Designing a nanobody against Pseudomonas aeruginosa signal peptidase I

The target was signal peptidase I from Pseudomonas aeruginosa: RRFPPQRAVSPPPPPRGGDLVVFRFPPQRSIAYVKRIAGIPGDRVRIDGGRLYVNERPVTEPYLAQQALRQPDSLRMAQRTVPAGHYFMLGDNRDNSNDSRYWGYVPRADLVGRVFAVWYAEDTRRIGSVR

The starting nanobody, numbered sequentially along its chain, was: EVQLVESGGGLVQAGGSLGLSCSASGLIFSLSTMGWYRQAPGKQREFVARIAIDDFTNYADTVKGRFTISRDNAKNTVYLQMNSLKPEDTAVYYCSSLNLSFRRYWGQGTLVTVSS

In silico complex, binder last:
Amino acid sequence: RRFPPQRAVSPPPPPRGGDLVVFRFPPQRSIAYVKRIAGIPGDRVRIDGGRLYVNERPVTEPYLAQQALRQPDSLRMAQRTVPAGHYFMLGDNRDNSNDSRYWGYVPRADLVGRVFAVWYAEDTRRIGSVR
Amino acid sequence: EVQLVESGGGLVQAGGSLGLSCSASGLIFSLSTMGWYRQAPGKQREFVARIAIDDFTNYADTVKGRFTISRDNAKNTVYLQMNSLKPEDTAVYYCSSLNLSFRRYWGQGTLVTVSS
Repeated sequence: RRFPPQRAVSPPPPPRGGDLVVFRFPPQRSIAYVKRIAGIPGDRVRIDGGRLYVNERPVTEPYLAQQALRQPDSLRMAQRTVPAGHYFMLGDNRDNSNDSRYWGYVPRADLVGRVFAVWYAEDTRRIGSVR
Repeated sequence: EVQLVESGGGLVQAGGSLGLSCSASGLIFSLSTMGWYRQAPGKQREFVARIAIDDFTNYADTVKGRFTISRDNAKNTVYLQMNSLKPEDTAVYYCSSLNLSFRRYWGQGTLVTVSS
């Protein structure tokens, strides 16, 4: 028994669209990647004209603002529906990212952790923030 | 070493059909994203179709509804079925692979000529 009040452990909030997360790479789970969640379970995701749409609503992606997207896979992706318990990941360096466009969905169990601004700011306060 | 060998190119009349295949070796085929690109004389190579590791497919707008990409992992082969061919489909067609390390490899190409 712990000191009163007995600590109630609240579960962390579920991973959300736009979160930057560490996850195990599903084709080779010994490798960890950092990518951004583009779709959560049940989302319909597509790319048209270089713009991400989730459930037919455009997503503001400020981290892409300075990129001249050239790759066909960055400009267009047909609609995918994210399965239950899975996530669709996209890299911020959109033209040069090995992400869900090529290898599919990440199960919830393979999400290791969220990149928090506080943690990253401690490491990067001289060079900027996580984007 | 990775080798991609296309076959099935030839001369076909407009409105006709042609099937291309690409045999791959020196790679882990089931863990490769496979695709087709084409290049007409004097033009840049353009994307045609792609099939991801989980079999999700994408097509260029100019071929959607007429072309079908598929793969057979047991035979290390990717296919492109081309229907309702038009003279503007005339090009050298290249097989492409993209591995888990995000390296792309190319075949030598097969010529498709669509006569009017």

Every structure and outcome here was predicted computationally, and none was tested at the bench.

The first variant, p.Thr33Ile in CDR1, was expected to hurt badly. The binder's threonine had hydrogen bonded to the backbone of target Tyr102, whereas isoleucine simply rested against that residue. The swap both removed a hydroxyl and added bulk, and the larger branched side chain may have fitted poorly so near the target's main chain. The starting design remained the incumbent.

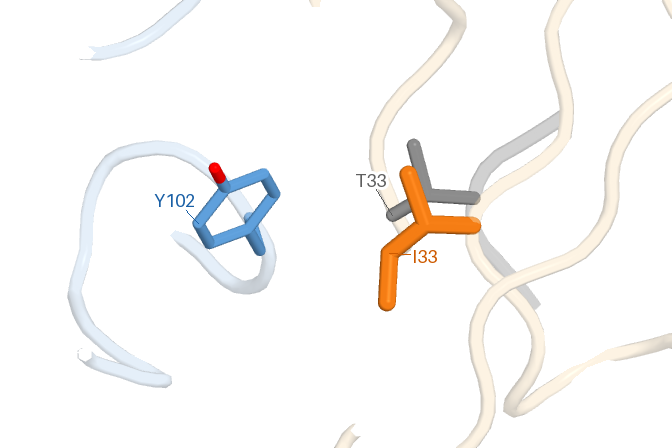
The p.Thr33Ile swap beside target Tyr102, with the old side chain in gray, the new one in orange and the target in blue. Here and below, any dashes link polar atoms that lie close in one sampled model; the discussion ignores those that don't recur across predictions.

In CDR2, p.Ala52Gly + p.Asn58Ile was also expected to do considerable harm. Glycine only grazed target Tyr102, where alanine had packed, and Ile58 kept the contact with target Met77 but lost the hydrogen bond to the Ala78 backbone. The nanobody shifted, picking up some new packing while losing the main-chain hydrogen bond from its Ile53 to target Tyr102 and the salt bridge from its Asp54 to target Arg80. Either swap could have been responsible.

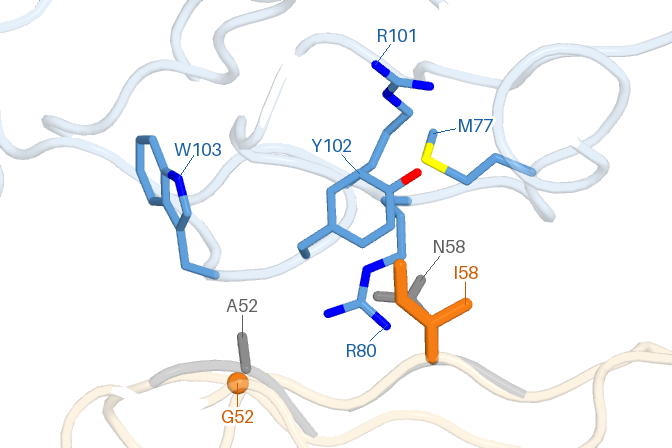
The p.Ala52Gly + p.Asn58Ile swaps near target Met77, Arg80, Tyr102 and Trp103, with the old binder laid onto the new pose.

For p.Ala52Ile, the expected damage was severe. The binder's alanine had sat directly against target Tyr102, and with isoleucine there the nanobody could not be placed reliably. That left no contacts to interpret, though a space suited to a methyl group plausibly had no room for more.

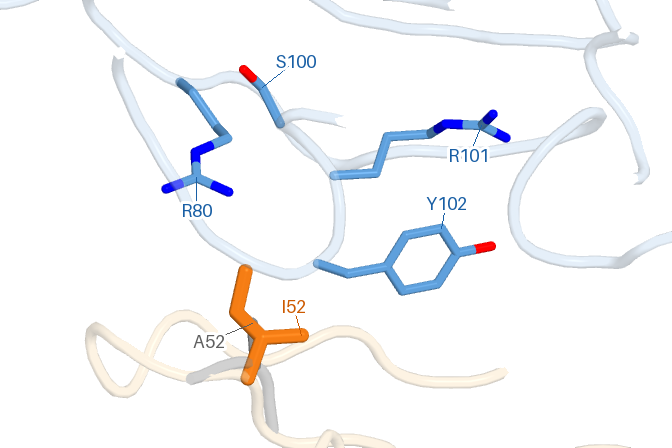
The p.Ala52Ile variant laid onto the earlier pose, near target Arg80, Ser100, Arg101 and Tyr102.

The CDR2 swap p.Phe56Tyr was expected to hurt a great deal. Phenylalanine had lain along target Ala78, Gln79 and Arg80. Tyrosine still leaned on Arg80 but hydrogen bonded to the backbone of the other two, while binder Asn58 lost its own bond to Ala78. The added hydroxyl seemed to compete with its neighbour for the same stretch of main chain.

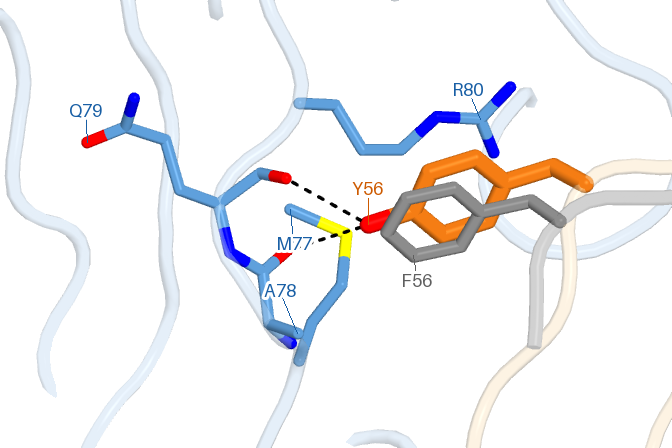
The p.Phe56Tyr swap alongside target Met77, Ala78, Gln79 and Arg80.

Next came p.Phe56Leu + p.Tyr59Glu, which was expected to hurt. The binder adopted a different pose, in which neither new side chain held a lasting contact. Since Tyr59 had only brushed target Arg76, losing the Phe56 ring was the more obvious suspect, but the two swaps were not separated.

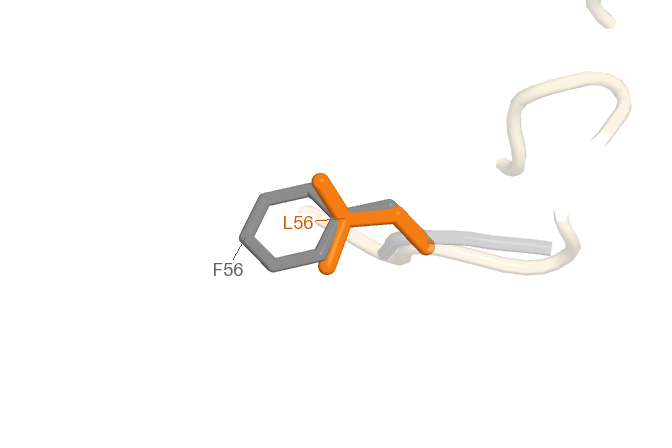
The p.Phe56Leu swap, with the old binder laid onto the new pose and no target residue near enough to draw.

Another CDR2 pair, p.Ile53Leu + p.Asn58Asp, was expected to help. Leu53 preserved the main-chain hydrogen bond with target Tyr102 and the packing on Trp103, and it also reached Pro27. Asp58 kept the bond to the target's Ala78 backbone, packed on Ala78 in place of Met77, and formed a salt bridge with Arg76, which gained a hydrogen bond from the backbone of binder Tyr59 as well. Both swaps added interactions with almost no change in size, a plausible reason for the gain, although neither could claim it alone. This variant became the incumbent.

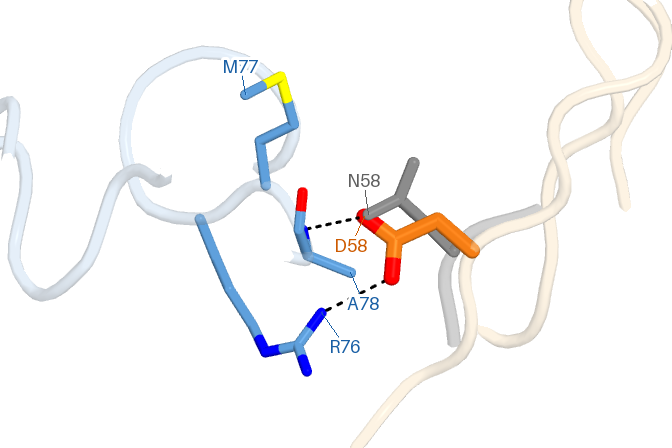
The p.Asn58Asp swap beside target Arg76, Met77 and Ala78.

On that background, p.Thr33Ile + p.Arg50Val was expected to hurt severely. Both original residues had touched target Tyr102, and Arg50 had also made a salt bridge with target Asp73. No dependable pose emerged for the variant. Isoleucine at 33 had already been very costly by itself, so the result said little about the arginine.

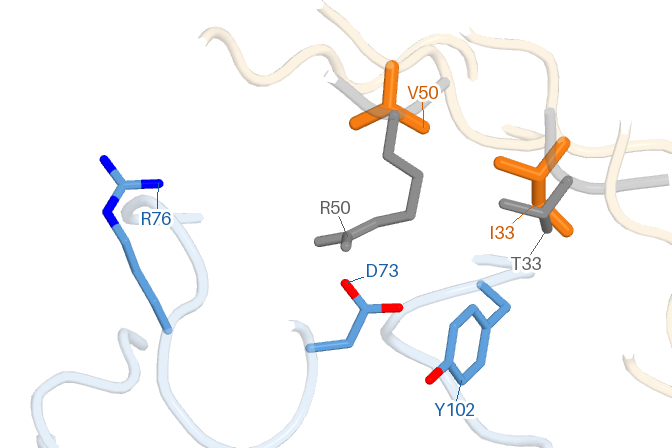
The p.Thr33Ile + p.Arg50Val swaps with target Asp73, Arg76 and Tyr102.

The single swap p.Thr33Pro was expected to help, and it was carried forward into the new incumbent. Proline kept threonine's packing on target Tyr102 while giving up the hydrogen bond to its backbone. Elsewhere, binder Arg50 gained a bond to the backbone of target Arg76, and the main chain of binder Leu100 lost one to target Asn98. The threonine's hydrogen bond was evidently dispensable, which pointed to shape as isoleucine's problem. Proline's compact ring may have fitted better, and perhaps steadied the loop.

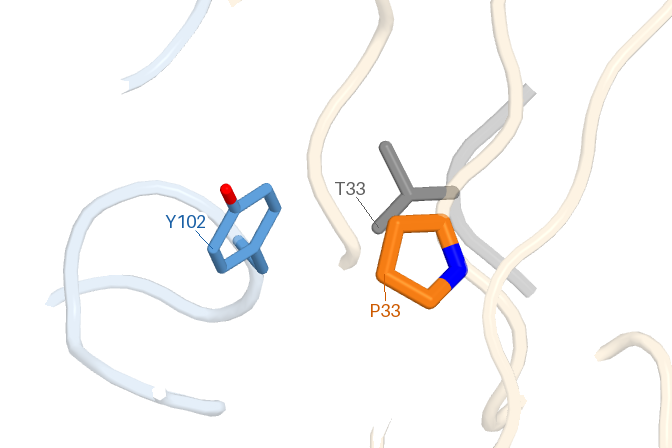
The p.Thr33Pro swap against target Tyr102.

In CDR3, p.Phe102Leu was expected to make little difference. The binder's phenylalanine had covered target Asp95, Asn96, Ser97, Asn98 and Tyr102, and leucine reached all but Asp95. A nonpolar side chain apparently sufficed without being aromatic. The incumbent kept its phenylalanine.

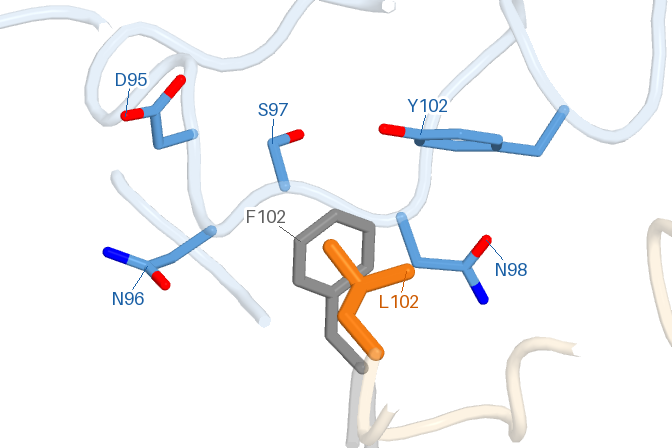
The p.Phe102Leu swap against target Asp95 to Asn98 and Tyr102.

Nearby, p.Asn99Asp was expected neither to help nor to hurt, and was not kept. The asparagine had only skimmed target Asn98, and aspartate found no stable partner, so the new charge presumably had little to act on.

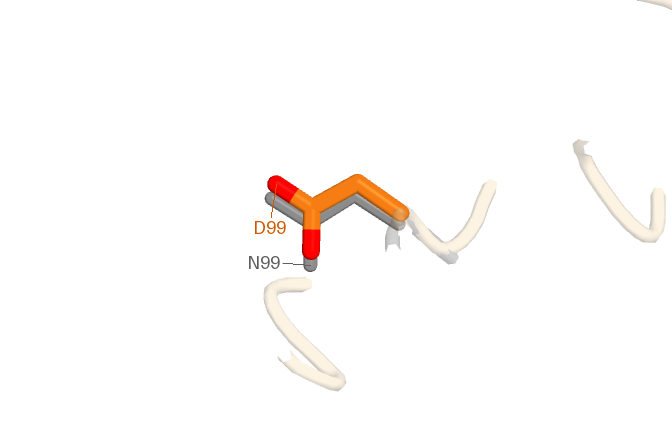
The p.Asn99Asp swap, with no target residue close enough to be shown.

One residue along, p.Leu100Asn was expected to hurt. Leucine had packed against target Phe25, and the polar asparagine made no sustained contact. Binder Leu53 also came off target Pro27, and binder Phe102 off Asp95, although framework Tyr37 picked up target Pro72. Loss of the hydrophobic contact with Phe25 was the simplest explanation.

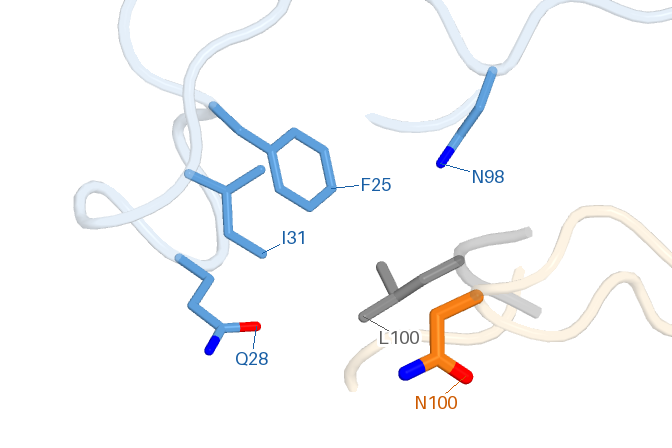
The p.Leu100Asn swap near target Phe25, Gln28, Ile31 and Asn98.

Harm was likewise expected from p.Leu100Asn + p.Ser101Asp. The contact with target Phe25 vanished again, and binder position 101 engaged the target neither as serine nor as aspartate. This time the contacts with target Pro27 and Asp95 survived, strengthening the case that the leucine itself mattered.

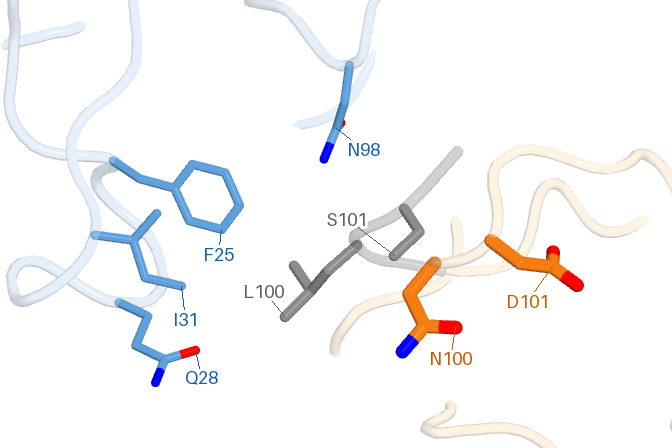
The p.Leu100Asn + p.Ser101Asp swaps near target Phe25, Gln28, Ile31 and Asn98.

The CDR3 variant p.Leu98Gly + p.Phe102His was expected to hurt greatly. Binder Leu98 and Phe102 had both pressed on target Tyr102, with the phenylalanine also spanning the Asp95 to Asn98 loop, and neither replacement stayed in contact. A new hydrogen bond from framework Tyr37 to target Asp73 did not compensate. Stripping two nonpolar neighbours from the target's tyrosine probably caused the damage, in shares that remained unknown.

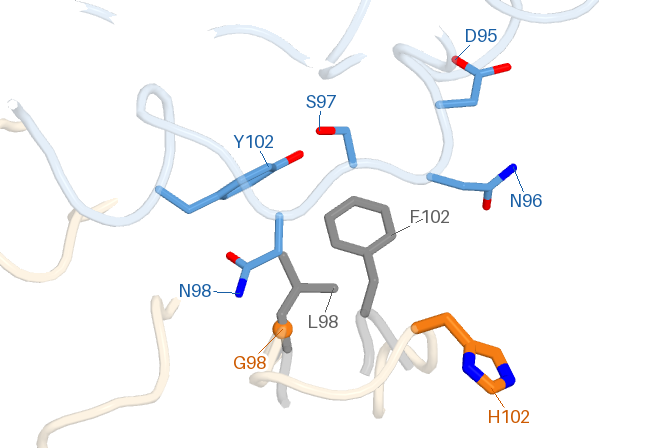
The p.Leu98Gly + p.Phe102His swaps with target Asp95 to Asn98 and Tyr102.

Back in CDR1, p.Leu31Ile was expected to hurt. In the incumbent, Leu31 lay against target Pro27, but its isomer made only glancing contact with Pro27 and Gln28. Moving the branch closer to the backbone likely left less side chain where the proline could meet it.

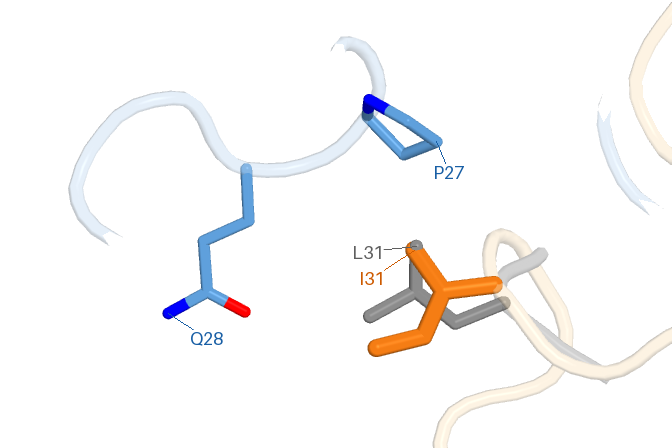
The p.Leu31Ile swap next to target Pro27 and Gln28.

With p.Phe102Tyr, the expectation was again for harm. The binder's new tyrosine retained all of phenylalanine's packing and added a hydrogen bond to the backbone of target Asp95, while binder Leu100 regained its main-chain bond to target Asn98. The contacts did not explain this outcome.

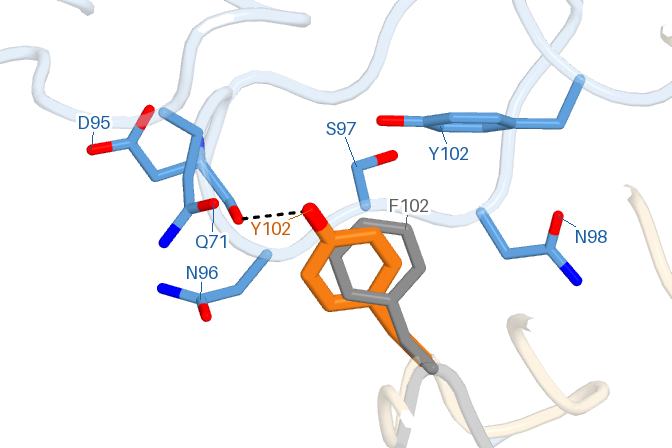
The binder's p.Phe102Tyr swap among target Gln71, Asp95 to Asn98 and Tyr102.

The pair p.Arg50Ser + p.Leu100Ser was expected to hurt. Arg50 had supplied a salt bridge to target Asp73 and a hydrogen bond to the Arg76 backbone, and Leu100 had covered target Phe25. Neither serine kept hold of the target. A polar residue at 100 had already been harmful alone, so the arginine's share could not be judged.

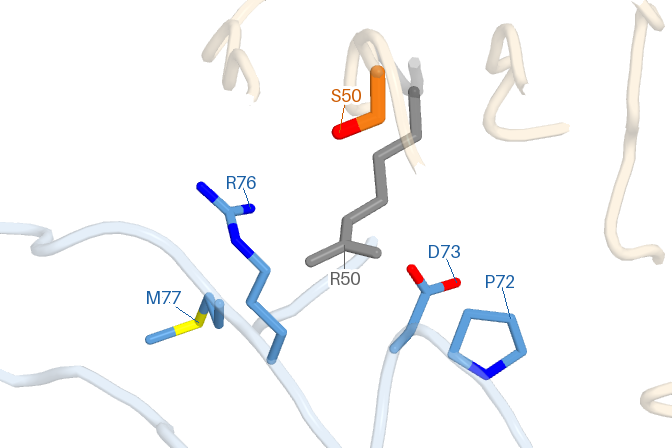
The p.Arg50Ser swap near target Pro72, Asp73, Arg76 and Met77.

The swap p.Leu100Phe was expected to hurt as well. The ring kept leucine's contact with target Phe25 and extended to target Ile31, but binder Phe102 lost touch with target Asp95. The extra bulk may have nudged CDR3 out of place, suggesting that size counted here along with hydrophobicity.

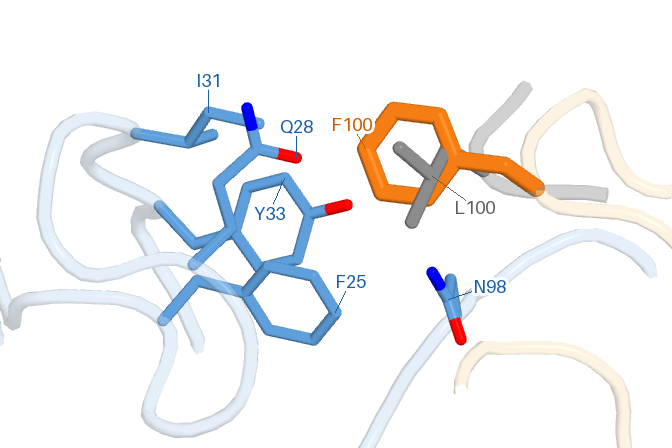
The p.Leu100Phe swap among target Phe25, Gln28, Ile31, Tyr33 and Asn98.

Relative to the incumbent, p.Phe102Trp was expected to do harm. Tryptophan hydrogen bonded to target Asn96 and the Asp95 backbone, but gave up phenylalanine's packing on Ser97 and Asn98. The binder's framework gained contacts through Tyr37 and Phe47, while its Arg50 lost packing on target Asp73 and the bond to the Arg76 backbone. Accommodating the larger ring seemed to disturb other parts of the interface.

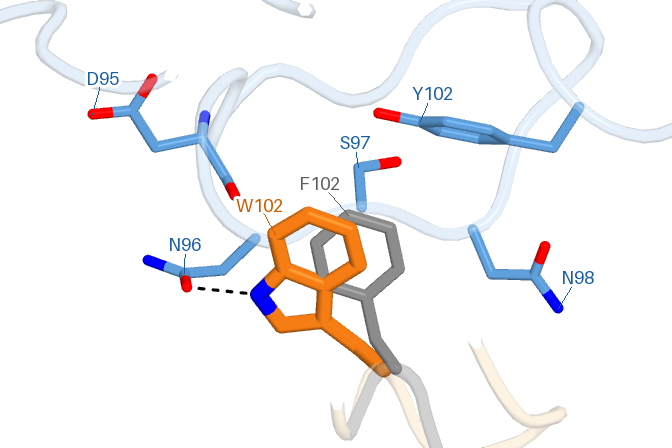
The p.Phe102Trp swap against target Asp95 to Asn98 and Tyr102.

The best design overall was therefore p.Thr33Pro + p.Ile53Leu + p.Asn58Asp, which was expected to improve on the start and had a confidently modelled interface. Its sequence was: EVQLVESGGGLVQAGGSLGLSCSASGLIFSLSPMGWYRQAPGKQREFVARIALDDFTDYADTVKGRFTISRDNAKNTVYLQMNSLKPEDTAVYYCSSLNLSFRRYWGQGTLVTVSS

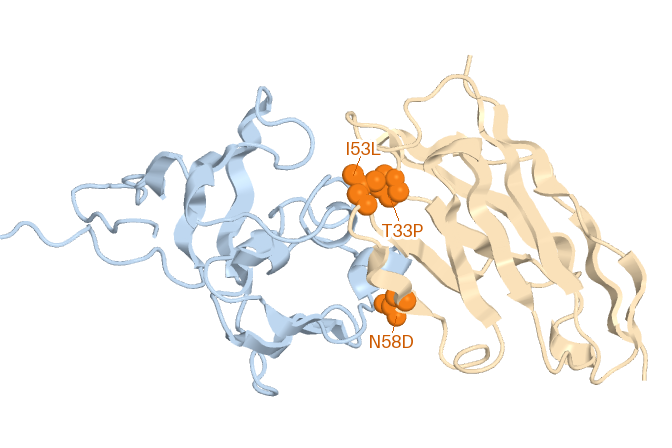
The whole final complex, with the target in pale blue, the binder in pale orange and the side chains from p.Thr33Pro + p.Ile53Leu + p.Asn58Asp as orange spheres.

Taken together, the predictions favored a close nonpolar fit around target Tyr102, built from binder Pro33, Ala52, Leu98 and Phe102, with a main-chain hydrogen bond from Leu53. Positions 33 and 52 suited compact residues, and isoleucine was very costly at either. Binder position 102 accepted phenylalanine or leucine, but fared worse with tyrosine or tryptophan. Against target Phe25 and Pro27, the preferred side chain was leucine, at binder positions 100, 31 and 53, although the last was changed only as part of a pair.

Along the target's charged stretch, the favored design offered complementary charges: binder Arg50 for Asp73, Asp58 and Asp61 for Arg76, and Asp54 for Arg80, with binder Arg104 also pairing with Asp73. None of these was tested in isolation. Among them, binder position 56 did best as phenylalanine, lying on target Ala78 and Arg80. The predictions argued against making the nonpolar contacts polar, enlarging side chains that already fitted, and adding hydroxyls to the rings at 56 and 102, where extra hydrogen bonds came with poorer designs.